# Mutating a minibinder against a Brevundimonas BLUF domain-containing protein

The target is a BLUF domain-containing protein from Brevundimonas.

Target sequence: MSLNLERVLYTSRARGNSDSLMMQVDILATSQRNNARDDLTGALLIHDGRFLQVLEGAAQDLDRLMTRLAGDPRHDEVVVIERKPIPTRGFSGWTMASVRVTPALEETLRATVDGAGAPQQTIERMQDAVLAQAA

Starting binder sequence: SEERREITREMNGYASRFADAYTDYTKNGRTKERYVIAQDALIDVFAYLQKVKKADPELHEELLSEFAAQMKKVANQ

Predicted structure:
């Protein structure tokens, strides 16, 4: 594992159009390929045209990710909620876990976008969802 | 190999389920319910691709690229 392990939590909005599902295909395929290449782990929740994503990796790999996001025309309203060092990965083995939306996660996404959410609680709910889906 | 054929068969099932849901959404009315069904199917595709990556990274890349290409064709019809 890299010495400079960090975690970022961010939200974004898929650029609006009548066929946002196919844009989601492209975004997810690109992300899963890039995360595998860059040794990133994490989880992604997509709901109502918004993304909530937690990613873990070496600081320089996350820097490259954030640069790609800033230049990616398929996203807008990218907001980094939190980025900090972490001692261990919470999503080890998951290059990108796609999280099915539940009522609790829908509320978490809404609160996080509105700035009312607590980052640690949000990440813990995503972790719980990934584990429940894997069971 | 037989393992790769089983993985490919299962992936094709996930891809077909998304393609069918997407087509239903675009051809039979773009309702929120149909959108959610299609999006859930898409989530299932990528969840399965994550499992393929753990088992066979080379096959993962092949199936991911094939899925993305196939869906561009579906979107253009």
């Amino acid at each position: 594992m890299s010495l400079n392990l960090e975690r970022v939590l961010y939200t974004s909005r898929a650029r609006g159009n009548s066929d946002s599902l196919m844009m989601q295909v492209d975004i997810l395929a690109t992300s899963q390929r890039n995360n595998a290449r860059d040794d990133l782990t994490g989880a992604l929740l997509i709901h109502d045209g918004r993304f909530l994503q937690v990613l873990e990796g070496a600081a320089q790999d996350l820097d490259r990710l954030m640069t790609r996001l800033a230049g990616d025309p398929r996203h807008d309203e990218v907001v980094v909620i939190e980025r900090k060092p972490i001692p261990t990965r919470g999503f080890s083995g998951w290059t990108m876990a796609s999280v099915r939306v539940t009522p609790a996660l829908e509320e978490t996404l809404r609160a996080t976008v509105d700035g009312a959410g607590a980052p640690q609680q949000t990440i813990e709910r995503m972790q719980d969802a990934v584990l429940a889906q894997a069971a | 190999s037989e393992e790769r054929r089983e993985i490919t068969r299962e992936m094709n099932g996930y891809a077909s389920r998304f393609a069918d849901a997407y087509t239903d959404y675009t051809k039979n009315g773009r309702t929120k319910e149909r959108y959610v069904i299609a999006q859930d199917a898409l989530i299932d595709v990528f969840a399965y691709l994550q499992k393929v990556k753990k088992a066979d990274p080379e096959l993962h890349e092949e199936l991911l690229s094939e899925f993305a290409a196939q869906m561009k064709k579906v979107a253009n019809q």

Every structure and outcome here is a computed prediction, with nothing measured at the bench.

## Trial 1: F46L

F46L is predicted to lower affinity, so the starting design stays. On binder helix 2, F46 lies against target L28, A29 and Q32, and its backbone hydrogen-bonds to Q32. Leucine keeps only the L28 contact, while binder Q50 and K53 lose their contacts with target T95. Both side chains are hydrophobic, so the ring's advantage is probably its reach across the target helix.

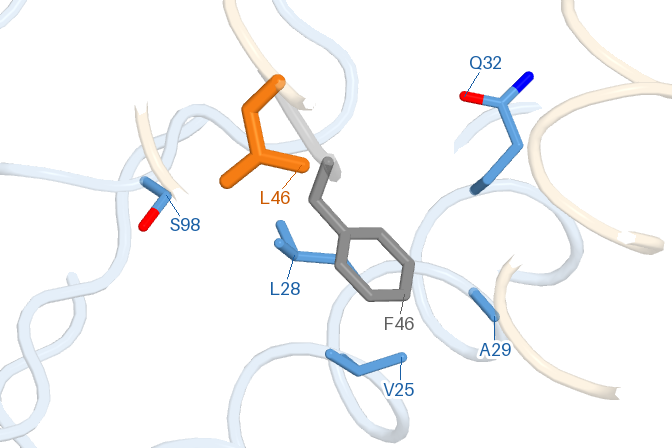
Binder mutation F46L, with the old side chain in gray, the new one in orange, and target residues including L28, A29 and Q32 in blue. In every panel, a dashed line is a polar contact in that particular model; the discussion ignores those that don't recur across predictions.

## Trial 2: L42K

The L42K variant is expected to bind about as well as the starting design and is not kept. Binder L42, on helix 2, nestles against target Q24, V25 and L28. Lysine still covers V25 and L28 and hydrogen-bonds to Q24, suggesting that its long carbon stem can stand in for leucine. Binder F46 picks up target V25, but hydrogen bonds to target Q32 and packing against target S98 are lost.

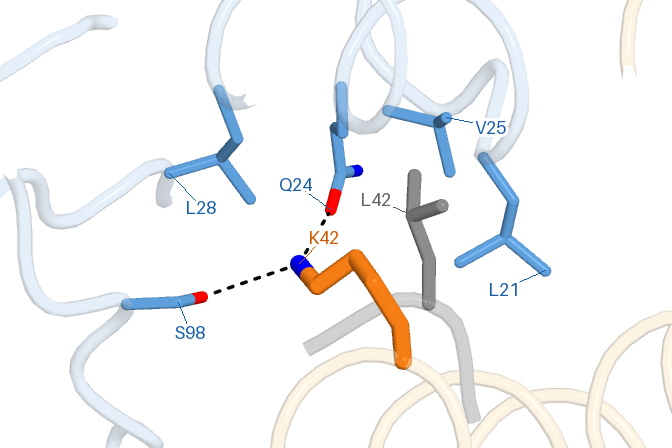
Binder mutation L42K beside target Q24, V25 and L28.

## Trial 3: S65Y

For S65Y, predicted binding is about as strong as before, and serine stays. Binder S65, on helix 3, hydrogen-bonds to target R33. Tyrosine only grazes that arginine, and the salt bridge from binder E61 to it also disappears. The contacts do not explain why these losses are tolerated.

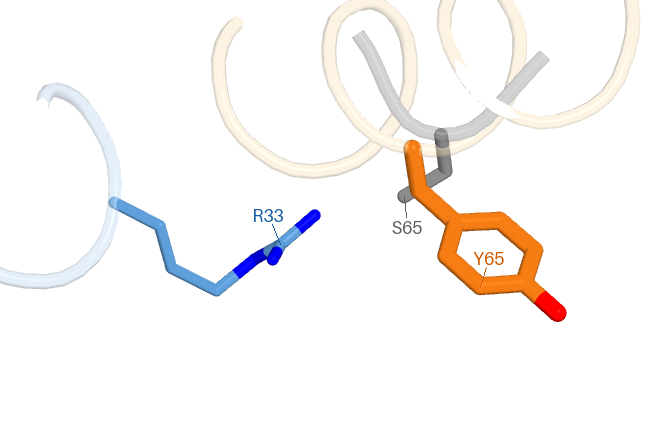
Binder mutation S65Y beside target R33.

## Trial 4: K53Q

The binder with K53Q is predicted to outbind the starting design and becomes the best design so far. On binder helix 2, K53 rests against target A36 and T95. Glutamine gives up A36, stays against T95, and adds hydrogen bonds to T95 and the backbone of target Q32. An amide can both donate and accept hydrogen bonds, which probably suits this spot between a target helix and loop. Binder M71 also loses contact with target V25.

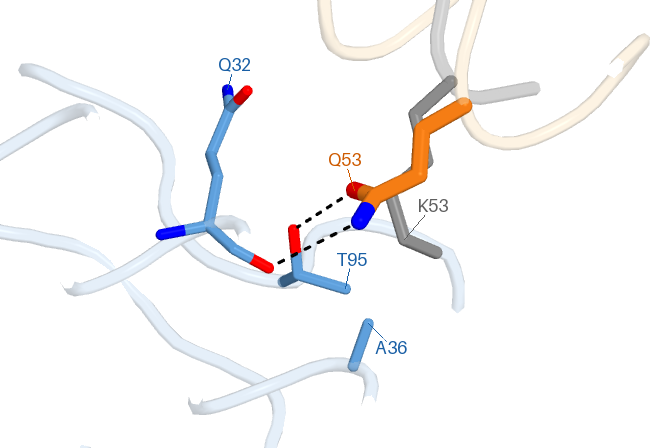
Binder mutation K53Q among target Q32, A36 and T95.

## Trial 5: T23S

T23S is modelled as affinity-preserving and is not carried forward. Neither threonine nor serine makes a lasting target contact from this position on binder helix 1, so the missing methyl group probably matters little. Binder Y35 gains a contact with target D19, without a clear benefit.

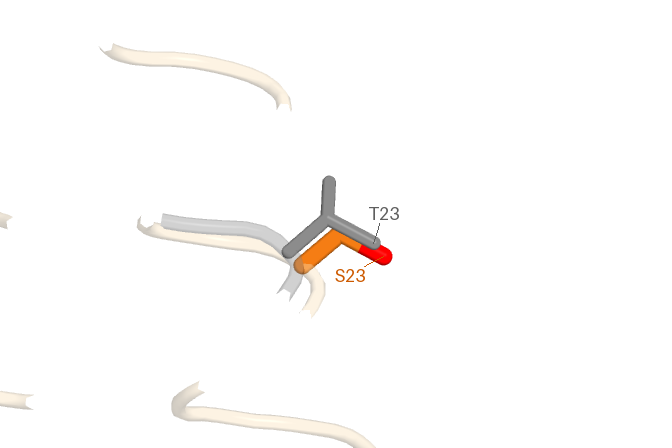
Binder mutation T23S, with no target residue near enough to be drawn.

## Trial 6: Y25E

The Y25E variant is expected to bind more tightly than the best design so far, so it is kept alongside K53Q. On binder helix 1, Y25 leans on target L21. Glutamate hardly reaches that leucine, while binder A38 now settles against it. Removing the bulky ring may let helix 2 sit better, although the contacts offer no clear reason to prefer a negative charge here.

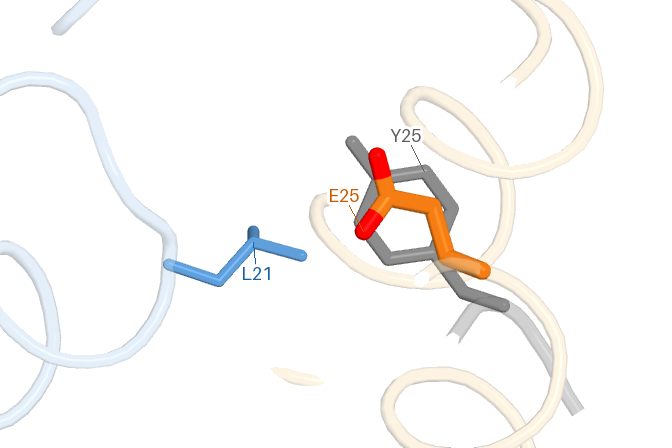
Binder mutation Y25E beside target L21.

## Trial 7: I43L

With I43L, computed binding is weaker than for the best design so far, and isoleucine stays. Binder I43, on helix 2, contacts target S98 and R100, whereas leucine reaches only R100. Binder Q39 also loses its hydrogen bond to the backbone of target I46 and replaces binder A38 against target L21. The two side chains are isomers, which points to shape: branching close to the backbone seems to fit this target strand better.

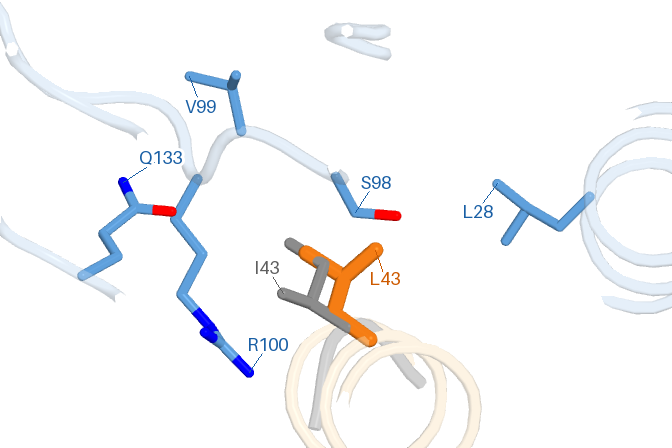
Binder mutation I43L near target S98, V99 and R100.

## Trial 8: E61Q

The binder with E61Q underperforms the best design so far in the prediction and is dropped. Binder E61, on helix 3, forms a salt bridge with target R33. Glutamine is similar in size but neutral, and finds no stable partner on the target. Binder Q53 also loses its hydrogen bond to the backbone of target Q32. That second loss may contribute, since the salt bridge vanishes in trial 3 without a clear penalty.

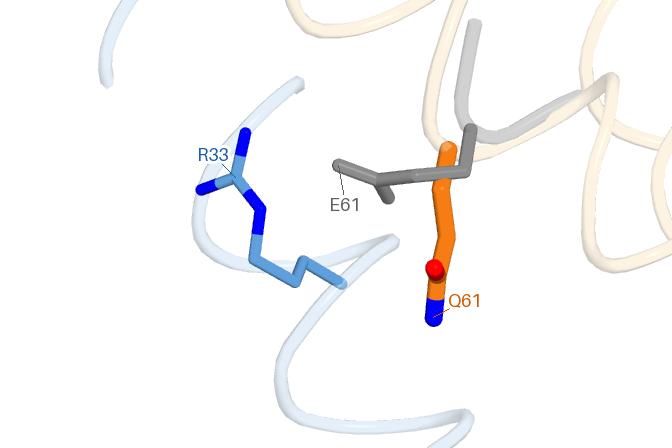
Binder mutation E61Q beside target R33.

## Trial 9: L42F

L42F is predicted to lower affinity sharply, so leucine stays. Phenylalanine touches the same target residues, Q24, V25 and L28, but its neighbours on helix 2 suffer. Binder A38 leaves target L21, binder I43 leaves target S98, and binder Q39 loses its hydrogen bond to target Q24, although binder F46 gains target V25. Since flexible lysine is tolerated here, the likely problem is a broad, rigid ring that disturbs how the helix sits.

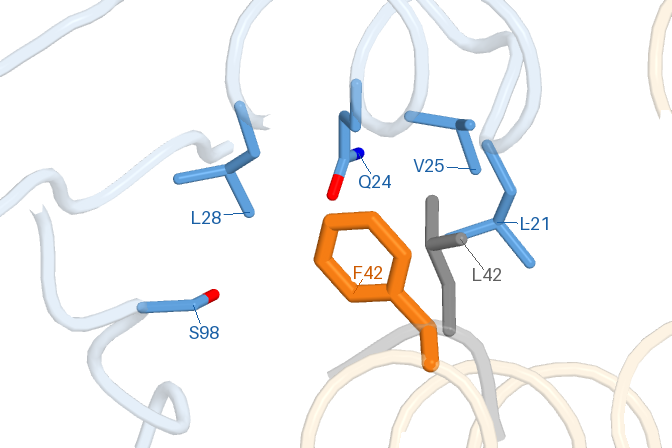
Binder mutation L42F beside target Q24, V25 and L28.

## Trial 10: Q39E

The Q39E variant is expected to bind less tightly than the best design so far and is set aside. On binder helix 2, Q39 hydrogen-bonds to target Q24 and the backbone of target I46. Glutamate instead lies against target I46 and H47 and bonds to the backbone of target D48 and G49.

Binder R30 and Y35 gain contacts too, but binder D40 loses its salt bridge to target R100, and binder I43 loses target S98 and R100. A carboxylate cannot donate hydrogen bonds as an amide does, so its new partners may draw the helix into a poorer position.

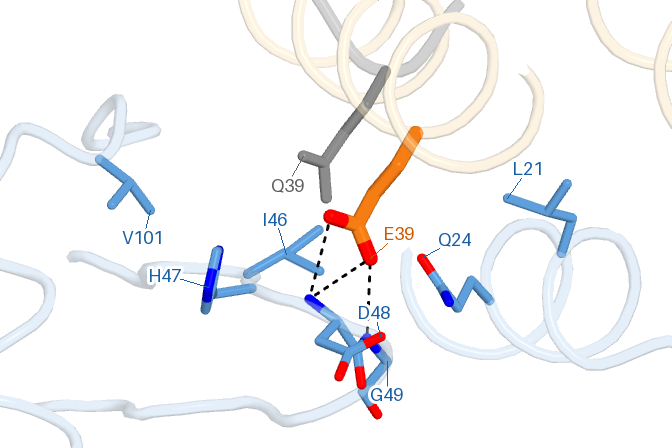
Binder mutation Q39E among target Q24, I46, H47, D48 and G49.

## Trial 11: L49T

For L49T, modelled binding is level with the best design so far, and the mutation is not kept. Binder L49, on helix 2, only brushes target Q32, while threonine hydrogen-bonds to it. Packing against target R33 also passes from binder L64 to binder E61. The new hydrogen bond may do little more than repay the cost of taking polar groups out of water.

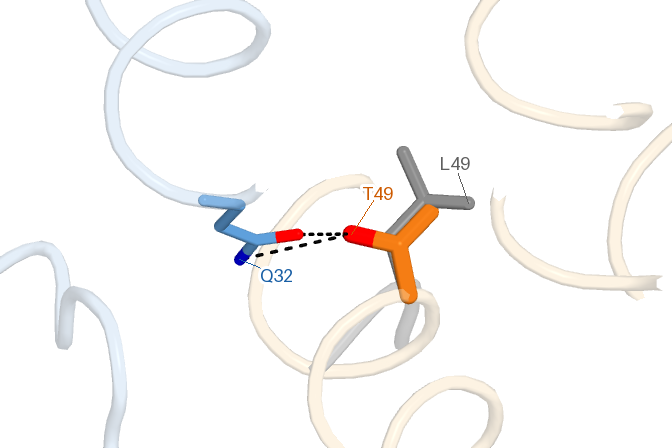
Binder mutation L49T beside target Q32.

## Trial 12: D40E

The binder with D40E is predicted to fall short of the best design so far, so aspartate stays. At this position on binder helix 2, either acid lies against target R100 and forms a salt bridge with it. The only contact lost is the packing of binder Q53 against target T95. The extra methylene may make the ion pair less comfortable, but the contacts do not settle the cause.

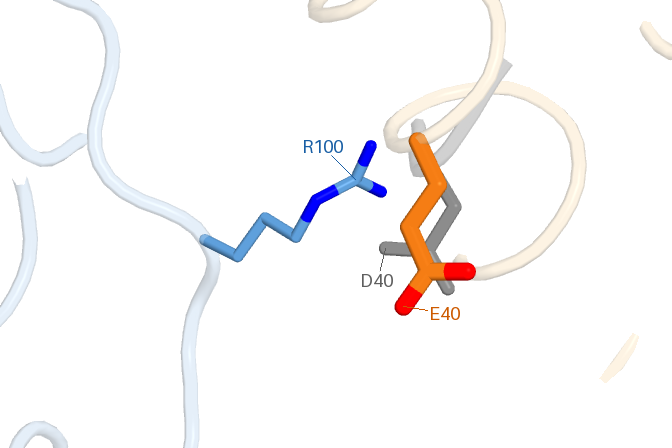
Binder mutation D40E beside target R100.

## Trial 13: K54N

K54N is computed to enhance affinity and joins K53Q and Y25E in the best design so far. On binder helix 2, K54 simply rests against target G93, whereas asparagine hydrogen-bonds to that glycine's backbone. Binder Q50 now bonds to it too, binder A47 meets target W94, and the backbone of binder D40 bonds to target R100. A short amide plausibly suits the exposed backbone of the target loop and lets the helix settle closer.

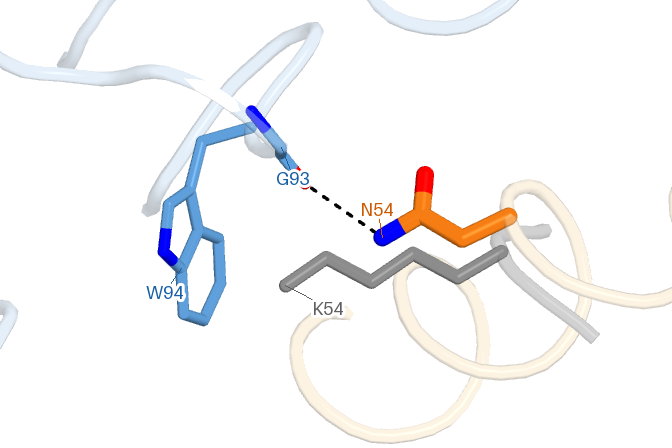
Binder mutation K54N beside target G93 and W94.

## Trial 14: Q50N

The Q50N variant is expected to bind about as well as the best design so far, and glutamine is retained. From binder helix 2, Q50 hydrogen-bonds to the backbone of target G93, T95 and M96 and to the T95 side chain. Asparagine preserves these bonds and the packing against target W94, though it no longer packs against G93 or T95. The amide appears to matter more than the length of its stem.

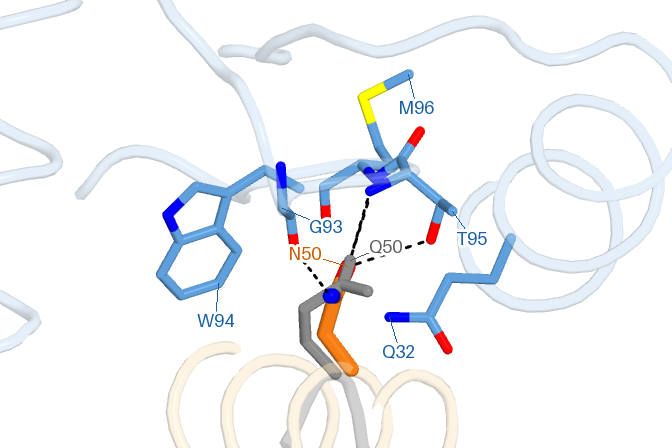
Binder mutation Q50N alongside target G93, W94, T95 and M96.

## Trial 15: M71I

With M71I, predicted binding is essentially unchanged, so methionine stays. Both side chains reach from binder helix 3 to target M22, which suggests that either hydrophobic shape will serve. Nearby, binder E25 takes over from binder F18 in contacting target L21, and binder A75 loses target M22.

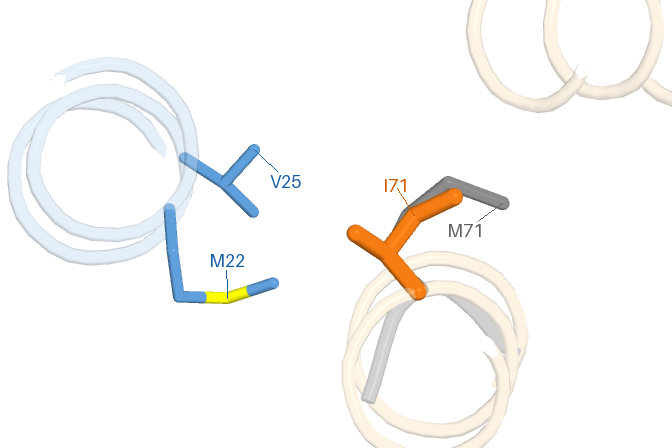
Binder mutation M71I beside target M22 and V25.

## Trial 16: L64V

The binder with L64V roughly matches the best design so far in the prediction and is not adopted. On binder helix 3, L64 spans target A29 and R33, while the shorter valine reaches only A29. Binder S65 loses its hydrogen bond to target R33, and packing against target Q32 shifts from binder F46 to binder Q53. Covering the target alanine may be enough at this position.

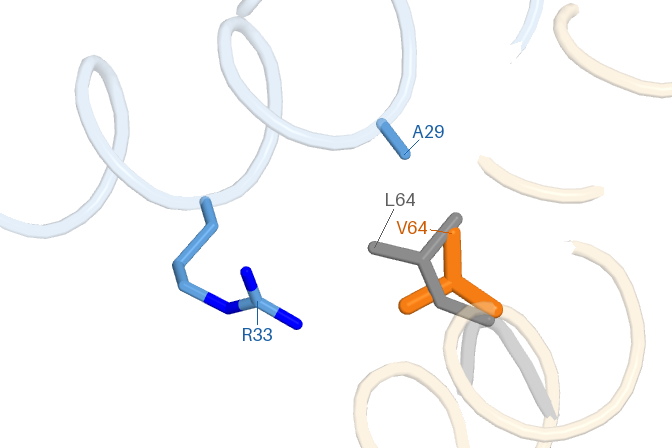
Binder mutation L64V beside target A29 and R33.

## Trial 17: S65E

S65E is predicted to preserve affinity and is left out. Binder S65 hydrogen-bonds to target R33, but glutamate forms no persistent target contact, despite a charge that could pair with the arginine. Binder M71 regains target V25, while binder F18 loses target L21. Together with S65Y, this suggests that the serine's hydrogen bond is dispensable.

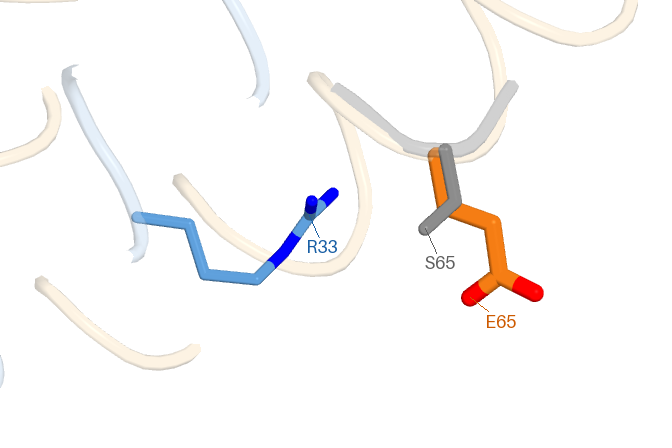
Binder mutation S65E beside target R33.

## Trial 18: F46P

The F46P variant is expected to bind far less tightly than the best design so far and is discarded. Binder F46 covers target L28, A29 and Q32. With proline, the binder cannot be placed reliably on the target, so there are no new contacts to compare. Proline removes the aromatic ring and lacks the backbone NH that a helix relies on, so it probably damages both the packing and helix 2 itself.

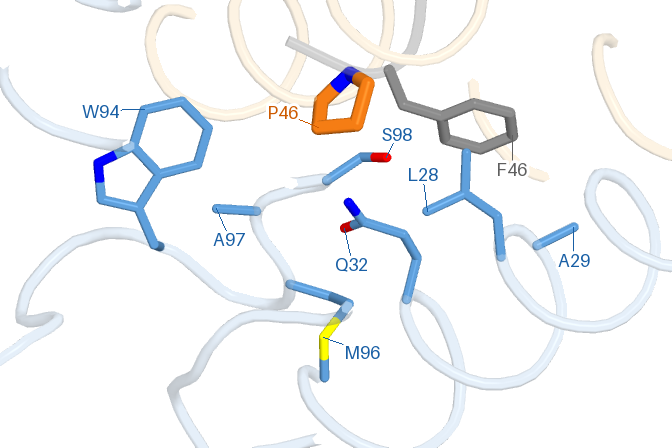
Binder mutation F46P with target residues including L28, A29 and Q32.

## The best design and what this target wants

The best design overall carries Y25E, K53Q and K54N. It is predicted to bind far better than the starting design, and its interface is modelled with confidence.

Final binder sequence: SEERREITREMNGYASRFADAYTDETKNGRTKERYVIAQDALIDVFAYLQKVQNADPELHEELLSEFAAQMKKVANQ

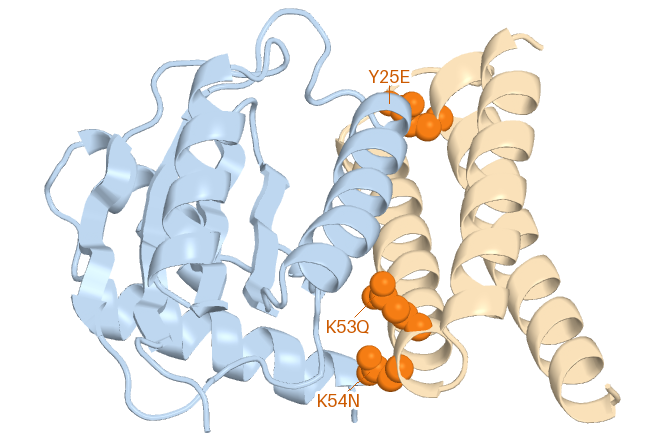
The whole final complex, with the target in pale blue, the binder in pale orange, and the mutated binder side chains E25, Q53 and N54 as orange spheres.

The predictions favor an interface carried by binder helix 2, with closely fitted hydrophobic side chains. That means phenylalanine at binder position 46 across target L28, A29 and Q32, isoleucine at binder 43 against target S98, and leucine or a similarly slender chain at binder 42 over target V25 and L28.

Around this core, they favor neutral amides facing the target backbone. Binder Q39 serves target I46, while glutamine or asparagine at binder 50, glutamine at 53 and asparagine at 54 engage the target loop from G93 to M96. Acids are favored where binder D40 meets target R100 and binder E61 meets target R33. At binder 25, glutamate is preferred to tyrosine despite making little contact.

The binder changes to avoid, according to the predictions, are a bulky ring at 42 and proline at 46 above all, followed by leucine at 43 or 46, glutamate at 39 or 40, and glutamine at 61. Binder positions 23, 49, 64, 65 and 71 tolerate the mutations tried but show no predicted gain from them.